The target is a DUF4015 domain-containing protein from Evtepia.

Target sequence: MKTADGALGYVSALPLAADAGASSGDPDRNEVLRALNDTPGLYTVAQVSCLRDSALVREEPGLSLHRVSGSPWLDESRQGWLDPAQPQVQSYLIGLCRELAQLGFDEILLTDCGFPTQGDLDSLRAVEEKEETLETFCRQLQGALADTPVTLSVMGQRDSVTADPVSGQTTALLATFGRVWTQAEDQEALAAFDPVVLPAVS

Starting binder: MPDYVVVRLRIDPGGRLDIGPPGLTPTEPDDDGTDIFIEFPPTMSAEEVAEILKEILPILGVELDEEVEEAIEAVVDVFREVRR

A model of the two together, with the target as the first chain:
Amino acid sequence: MKTADGALGYVSALPLAADAGASSGDPDRNEVLRALNDTPGLYTVAQVSCLRDSALVREEPGLSLHRVSGSPWLDESRQGWLDPAQPQVQSYLIGLCRELAQLGFDEILLTDCGFPTQGDLDSLRAVEEKEETLETFCRQLQGALADTPVTLSVMGQRDSVTADPVSGQTTALLATFGRVWTQAEDQEALAAFDPVVLPAVS
Amino acid sequence: MPDYVVVRLRIDPGGRLDIGPPGLTPTEPDDDGTDIFIEFPPTMSAEEVAEILKEILPILGVELDEEVEEAIEAVVDVFREVRR
């Protein structure tokens, strides 16, 4: 429901989504999604590119992770990344997830929920206490959804099992989510979480 | 709840729905599509999944043309490979 370009698959009421040009231009989209999500017997999961968001970085460059030179840091795919310590980032993502809960999704899957692990990492301005910063952000988001029936889940990265994860994801953090998803290549590393595995299928 | 199969629905910026076999869509610079995953119970047959998809896609405004039916068959094939 949200890509790394920052585009939303639904019509958002958030002013920042309108300012960033992220909201869907289809006025009927939310009704269609509600009809899908109200279909008996379906369990529906909205995918959200969490901290990767080029539209918001373009609209508010101050919310991005920065290069040591001071400009927004872009990854290998030229996508911008949000700083989870920024209150406006926090309120924006909370707002989006609450809107998705109101649309009747059963689960929200957070992808890109961490710090960059690929690209020119030497040019990235150092972030102090990545693990603590990311944990604080995720706990805040979990707390903001606690009054909803939505399950909040996360795409786990294999570096989470290392002593000093570049992503800032730790196994302790992953354990706080309702469930963990993984790409097929990371399944073995994260097997202890019994993850939802998305196979690479042609 | 351990064993399930996930079907991906992608909503393009133009409002069109794509359906395909399970797979995480990476965010690409020139692809603004967004994903919805639908989880089906492990006890549901591939044929039951196909029938449900044929029921829900028209509700979402997707016509069951040849391309969509080929996408549904691709999903059925994945379900048959996963279920034993």
């Amino acid at each position: 429901m949200k890509t790394a370009d920052g585009a939303l698959g639904y019509v958002s009421a958030l002013p920042l989504a309108a300012d960033a040009g992220a909201s869907s231009g289809d006025p009927d989209r939310n009704e269609v999604l509600r009809a899908l999500n109200d279909t008996p017997g379906l369990y529906t999961v909205a995918q959200v590119s969490c901290l990767r968001d080029s539209a918001l970085v373009r609209e508010e460059p101050g919310l991005s992770l920065h290069r040591v030179s001071g400009s927004p840091w872009l990854d290998e795919s030229r996508q911008g990344w949000l700083d989870p310590a920024q209150p406006q980032v926090q309120s924006y993502l909370i707002g989006l997830c609450r809107e998705l809960a109101q649309l009747g999704f059963d689960e929200i899957l957070l992808t890109d929920c961490g710090f960059p692990t690929q690209g020119d990492l030497d040019s990235l301005r150092a972030v102090e206490e990545k693990e603590e910063t990311l944990e604080t952000f995720c706990r805040q988001l979990q707390g903001a959804l606690a009054d909803t029936p939505v399950t909040l889940s996360v795409m786990g990265q294999r570096d989470s099992v290392t002593a000093d994860p570049v992503s800032g994801q730790t196994t302790a953090l992953l354990a706080t989510f309702g469930r963990v998803w993984t790409q097929a290549e990371d399944q073995e590393a994260l097997a202890a979480f019994d993850p939802v595995v998305l196979p690479a299928v042609s | 709840m351990p064993d399930y199969v996930v079907v991906r629905l992608r909503i393009d910026p133009g409002g069109r729905l794509d359906i395909g076999p399970p797979g995480l869509t990476p965010t690409e610079p020139d692809d603004d599509g967004t994903d919805i995953f639908i989880e089906f119970p492990p006890t549901m047959s591939a044929e039951e999944v196909a029938e449900i998809l044929k029921e829900i896609l028209p509700i979402l405004g997707v016509e069951l043309d040849e391309e969509v039916e080929e996408a549904i068959e691709a999903v059925v094939d994945v379900f048959r490979e996963v279920r034993r």

All the structures and binding outcomes here come from computation, and none has been measured.

The first mutant, G15W/E39W, ranks level with the starting design. The binder's Glu39 pairs its backbone with the target's Tyr43 and forms a salt bridge to Arg179. Tryptophan keeps the pairing but trades the bridge for packing against Arg179, Trp181 and Val196, while the binder's Trp15 finds no steady partner. The pose shifts, and gains and losses elsewhere may cancel. The start remains the running best.

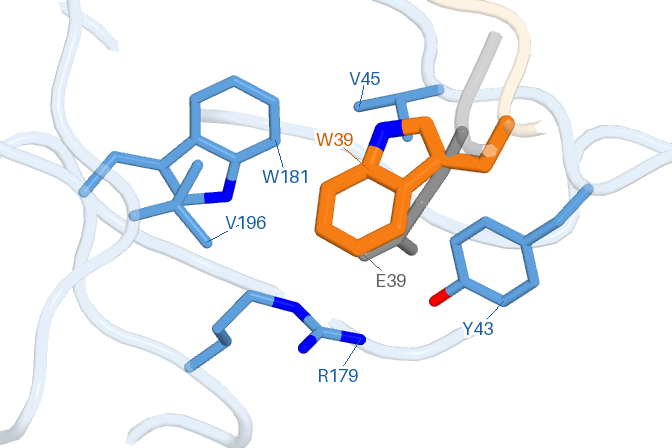
E39W beside the target's Tyr43, Arg179, Trp181 and Val196, with the old side chain gray, the new one orange and target residues blue. Only one of the repeated predictions is pictured each time, with dashes for its possible hydrogen bonds; a bond that most other predictions lack is treated as absent in the text.

M1E/I11D/I36W is predicted to weaken binding, and we discard it. The binder's Ile36 had nestled against the target's Met1, Leu36 and Phe105, and its Ile11 had grazed Leu33. The mutant cannot be placed reliably, so we can only infer that tryptophan is too bulky or aspartate too polar for these surroundings.

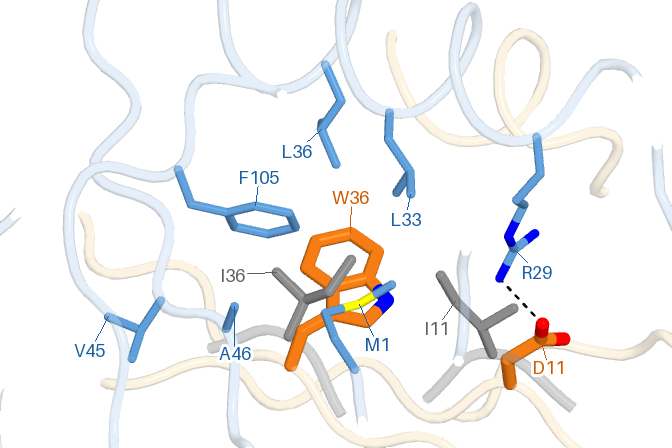
I36W and I11D near the target's Met1, Leu33, Leu36 and Phe105.

E28H leaves the prediction essentially unchanged and is not kept. Neither side chain at this binder loop position makes steady contact with the target.

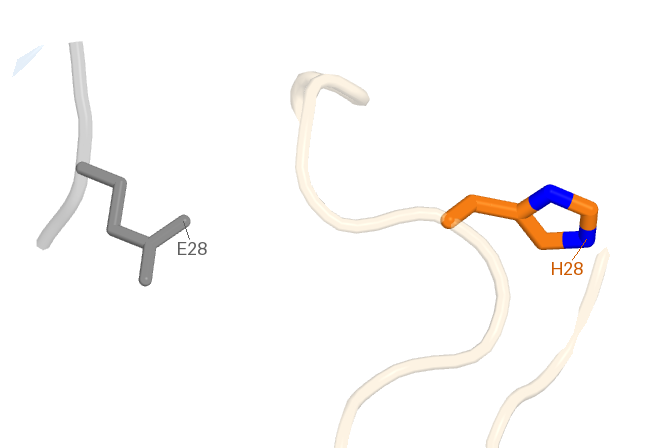
E28H, with the old binder laid onto the new pose and no target residue close enough to draw.

With G15E/F40Q/I52F, computed binding goes down, so the running best stands. The binder's Gly15 had only brushed the target's Arg29, and its Phe40 and Ile52 only brushed Leu42. The new pose is uncertain. Such light contacts explain little, though the substitutions might disturb the binder's own fold.

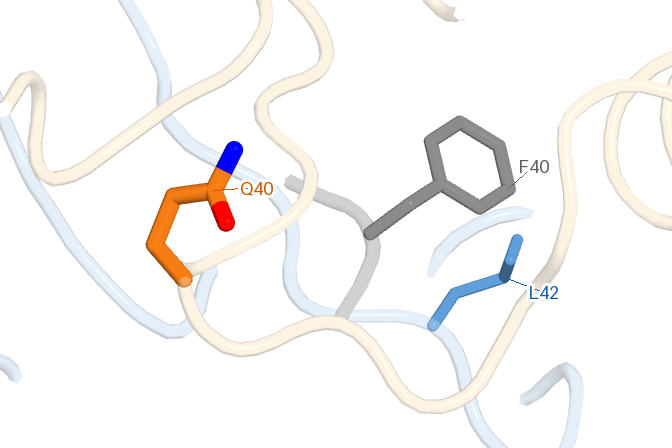
F40Q near the target's Leu42, with the mutant laid onto the earlier pose.

T25G/L60A comes out about even and is set aside. Binder position 25 has no steady contact either way. On the binder's helix, Leu60 had rested on the target's Val32 and Leu36, whereas alanine just reaches Val32. Apparently the design can spare that packing.

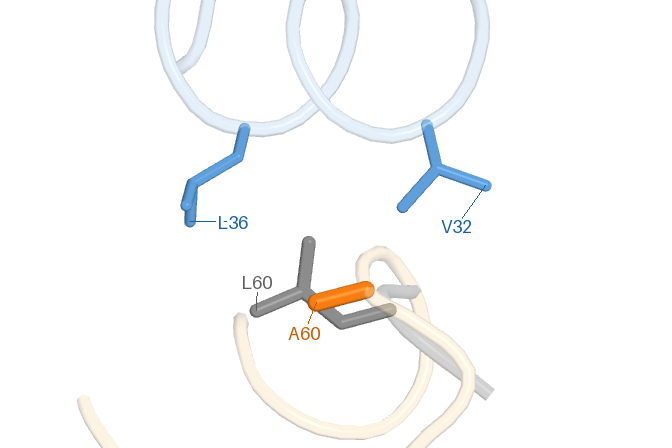
L60A opposite the target's Val32 and Leu36.

P21A/D35K brings a predicted gain and becomes the running best. The binder's Ala21 now grazes the target's Pro199. Lys35, in the binder's third strand, makes the same backbone hydrogen bonds to the target's Met1 and Gln47 as aspartate did. Elsewhere, the binder's Ile52 settles against the target's Leu42, and its Thr34 loses Lys2. These small shifts do not clearly explain the gain.

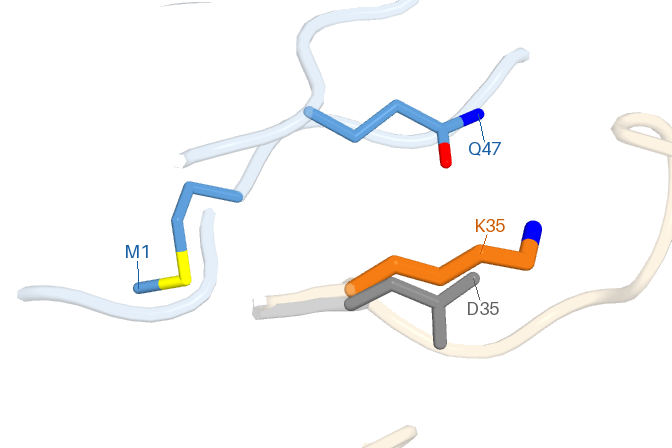
D35K beside the target's Met1 and Gln47.

T34W/I36F falls far behind in the prediction and is dropped. The binder's Thr34 had sat against the target's Met1 and Gly9, and its Ile36 against Met1 and Phe105. No trustworthy pose emerges. Two larger rings so close together may crowd the strand off the target, although either alone could be responsible.

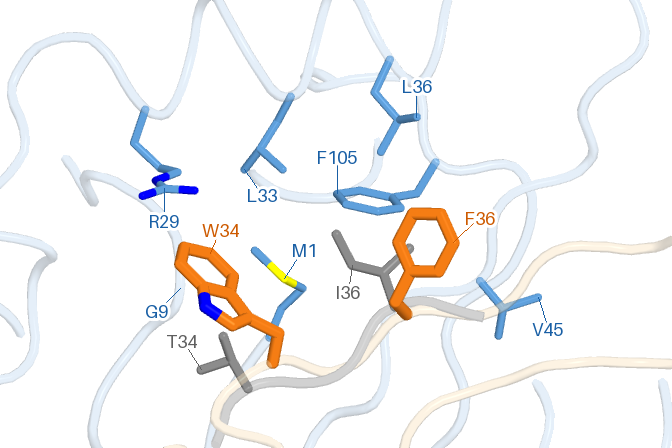
I36F and T34W near the target's Met1, Gly9 and Phe105, with the mutant laid onto the earlier pose.

P2H ranks higher, and we carry it forward. Neither proline nor histidine holds a steady target contact in this comparison, and the binder's Phe40 loses its packing with the target's Leu42. The contacts leave this gain unexplained.

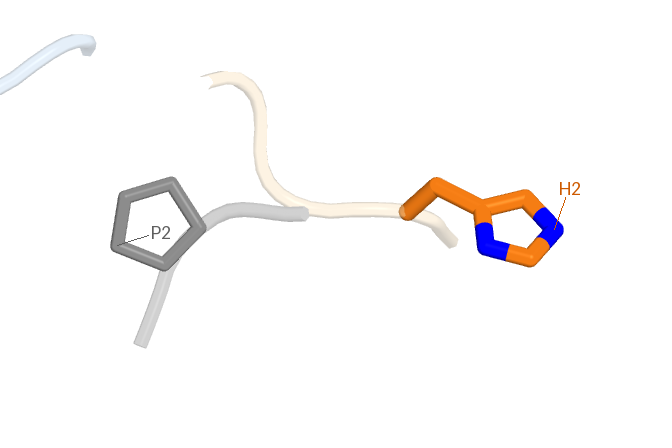
P2H, with the old binder laid onto the new pose and no target residue near enough to show.

For T34S/I56Y we see a large predicted loss, and the running best holds. Serine removes a methyl group from the binder residue lying against the target's Met1 and Gly9. Tyrosine puts a long ring with a polar tip where the binder's Ile56 met the target's Leu36. With the pose unresolved, lost packing and crowding are both plausible causes.

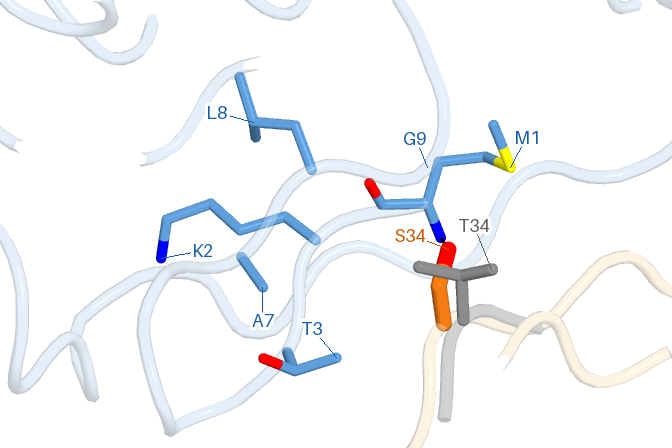
T34S among the target's Met1, Lys2, Thr3, Ala7, Leu8 and Gly9.

F37Y is predicted to strengthen binding and joins the running best. The binder's Phe37 pairs its backbone with the target's Val45 and lays its ring against Val45, Gln47, Leu109, Trp181 and Leu198. Tyrosine keeps all of this except Leu109 and adds a hydrogen bond to Gln47. This substitution stands alone, so it earns the credit, probably because its hydroxyl finds a polar partner beside a largely hydrophobic patch.

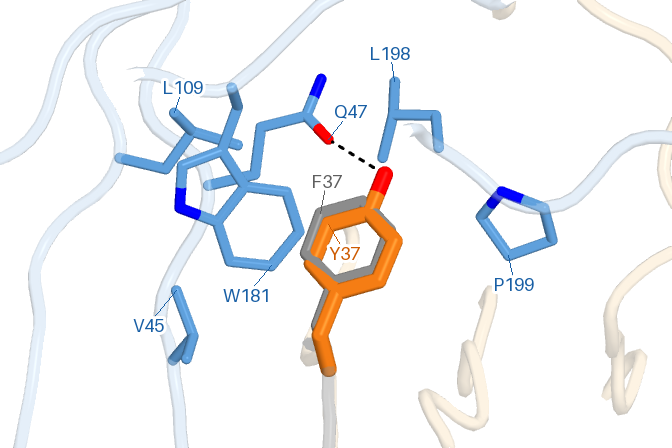
F37Y among the target's Val45, Gln47, Leu109, Trp181 and Leu198.

I36L/Y37F ranks far lower and is discarded. Restoring phenylalanine removes the hydrogen bond to the target's Gln47. Leucine at binder position 36 touches the same target residues as isoleucine, while the binder's Asp30 loses a salt bridge to the target's Arg52 and a hydrogen bond to Ser77. Undoing the tyrosine likely explains part of the drop. Leucine may add to it, since beta-branched isoleucine generally suits a strand better.

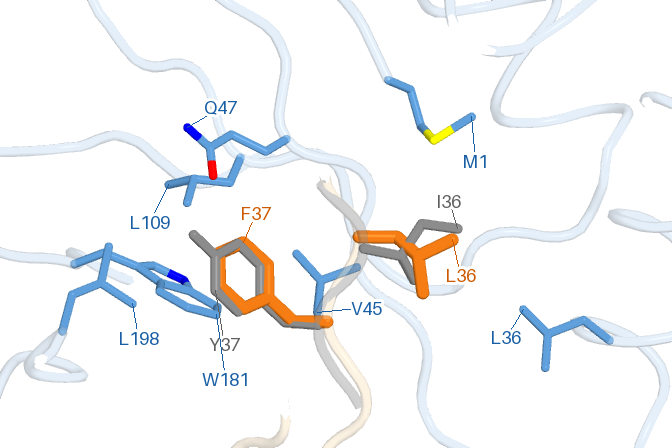
Y37F and I36L near the target's Met1, Leu36, Val45, Gln47 and Trp181.

Computed binding goes up with R8M/L24M/L60F, our new running best. Binder position 8 has no steady contact before or after, and Met24 only skims the target's Ala200 and Ser202. The binder's Leu60 was by now touching just Leu36 on the target helix, whereas phenylalanine spans Val32, Leu33 and Leu36, and the neighboring Ile59 gains contact with Val32. Broader hydrophobic cover may help, but the substitutions are not separated, and alanine here had cost little.

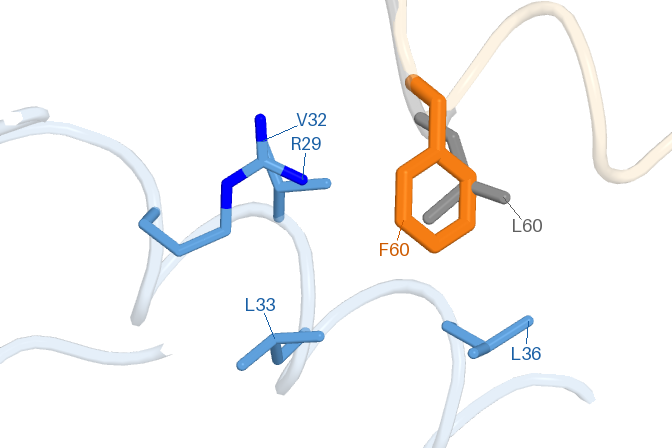
L60F against the target's Val32, Leu33 and Leu36.

T34H/E39I comes out ahead in the prediction, and both substitutions stay. Where the binder's Thr34 touched only the target's Met1 and Gly9, histidine also reaches Lys2, Thr3, Ala7 and Leu8, and hydrogen-bonds to the backbone of Ala7 and Gly9. Its compact polar ring may fit this loop in a way that tryptophan and serine do not. The binder's Ile39 keeps the backbone pairing with the target's Tyr43 and exchanges the Arg179 salt bridge for packing on Val45 and Trp181. Either substitution could drive the gain.

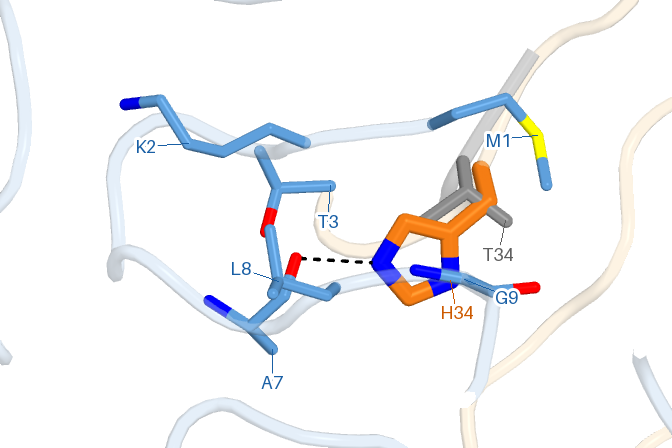
T34H among the target's Met1, Lys2, Thr3, Ala7, Leu8 and Gly9.

A21M/I38W is predicted to weaken binding sharply, and we leave it behind. The binder's Met21 loses alanine's light touch on the target's Pro199. Its Ile38 had only grazed the target's Leu42 and Tyr43, while tryptophan presses against Leu36, Leu42 and Thr44. Other binder residues gain contacts too, but Ile36 loses the target's Leu36. The large ring may be displacing a better fit, so added contact need not mean improvement.

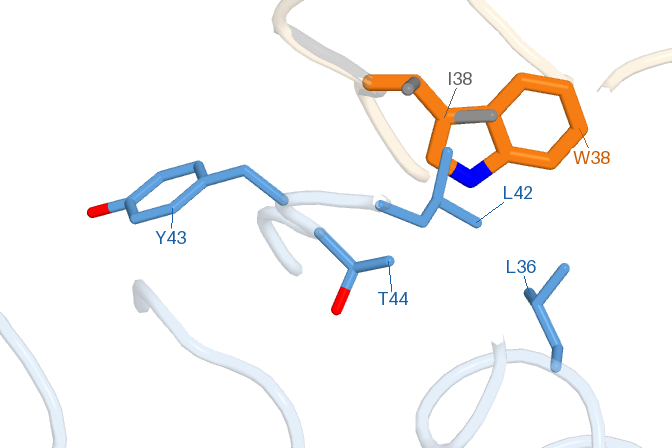
I38W beside the target's Leu36, Leu42, Tyr43 and Thr44.

Y4W/I39F gives a predicted loss and is not adopted. The binder's Phe39 keeps the same partners as isoleucine, but its Trp4 gives up tyrosine's packing on the target's Val196 and merely brushes Tyr43. The binder's Val6 and Pro22 also lose the target's Trp181 and Pro199. The added bulk may be loosening this side of the interface.

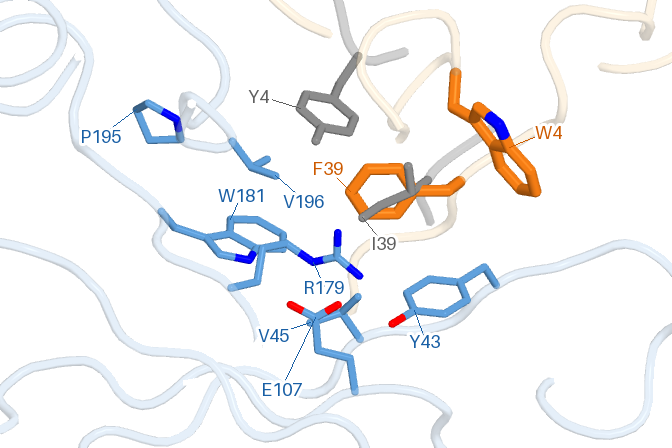
I39F and Y4W near the target's Tyr43, Val45, Trp181 and Val196.

The best design overall carries P2H/R8M/P21A/L24M/T34H/D35K/F37Y/E39I/L60F. It ranks far higher than the start, and its interface is predicted with confidence.

Final binder: MHDYVVVMLRIDPGGRLDIGAPGMTPTEPDDDGHKIYIIFPPTMSAEEVAEILKEILPIFGVELDEEVEEAIEAVVDVFREVRR

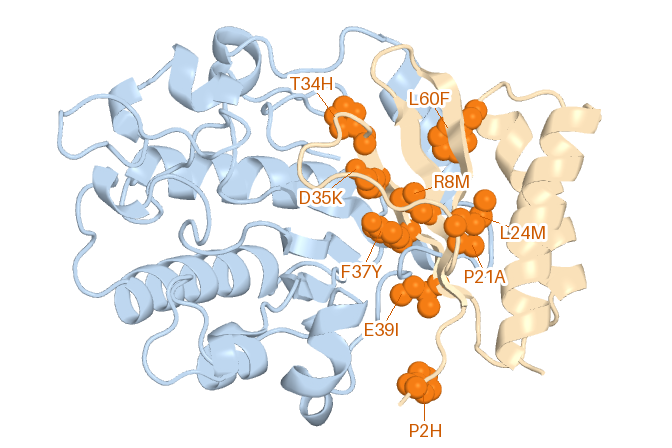
The final complex, with the target pale blue, the binder pale orange and side chains that differ from the start as orange spheres.

What does this target want? The predictions favor a binder strand whose positions 35, 37 and 39 pair by backbone with the target's Gln47, Val45 and Tyr43. Along it, they favor histidine at 34 to bond with the target's N-terminal loop, isoleucine at 36 against Met1, Leu36 and Phe105, and tyrosine at 37 to combine ring packing with a hydrogen bond to Gln47. Tyr37 has the clearest support among these, having been tried alone. Hydrophobic isoleucine suits position 39, where the salt bridge appears dispensable.

Around the strand, the favored design covers the target's Val32 and Leu36 with hydrophobic helix residues at 56, 59 and 60, and sets its Tyr4 against Val196. The predictions argue against replacing the binder's Ile36, putting serine or tryptophan at 34, or adding bulkier rings at 4, 38 or 56, though each of those warnings comes from mutants with more than one substitution.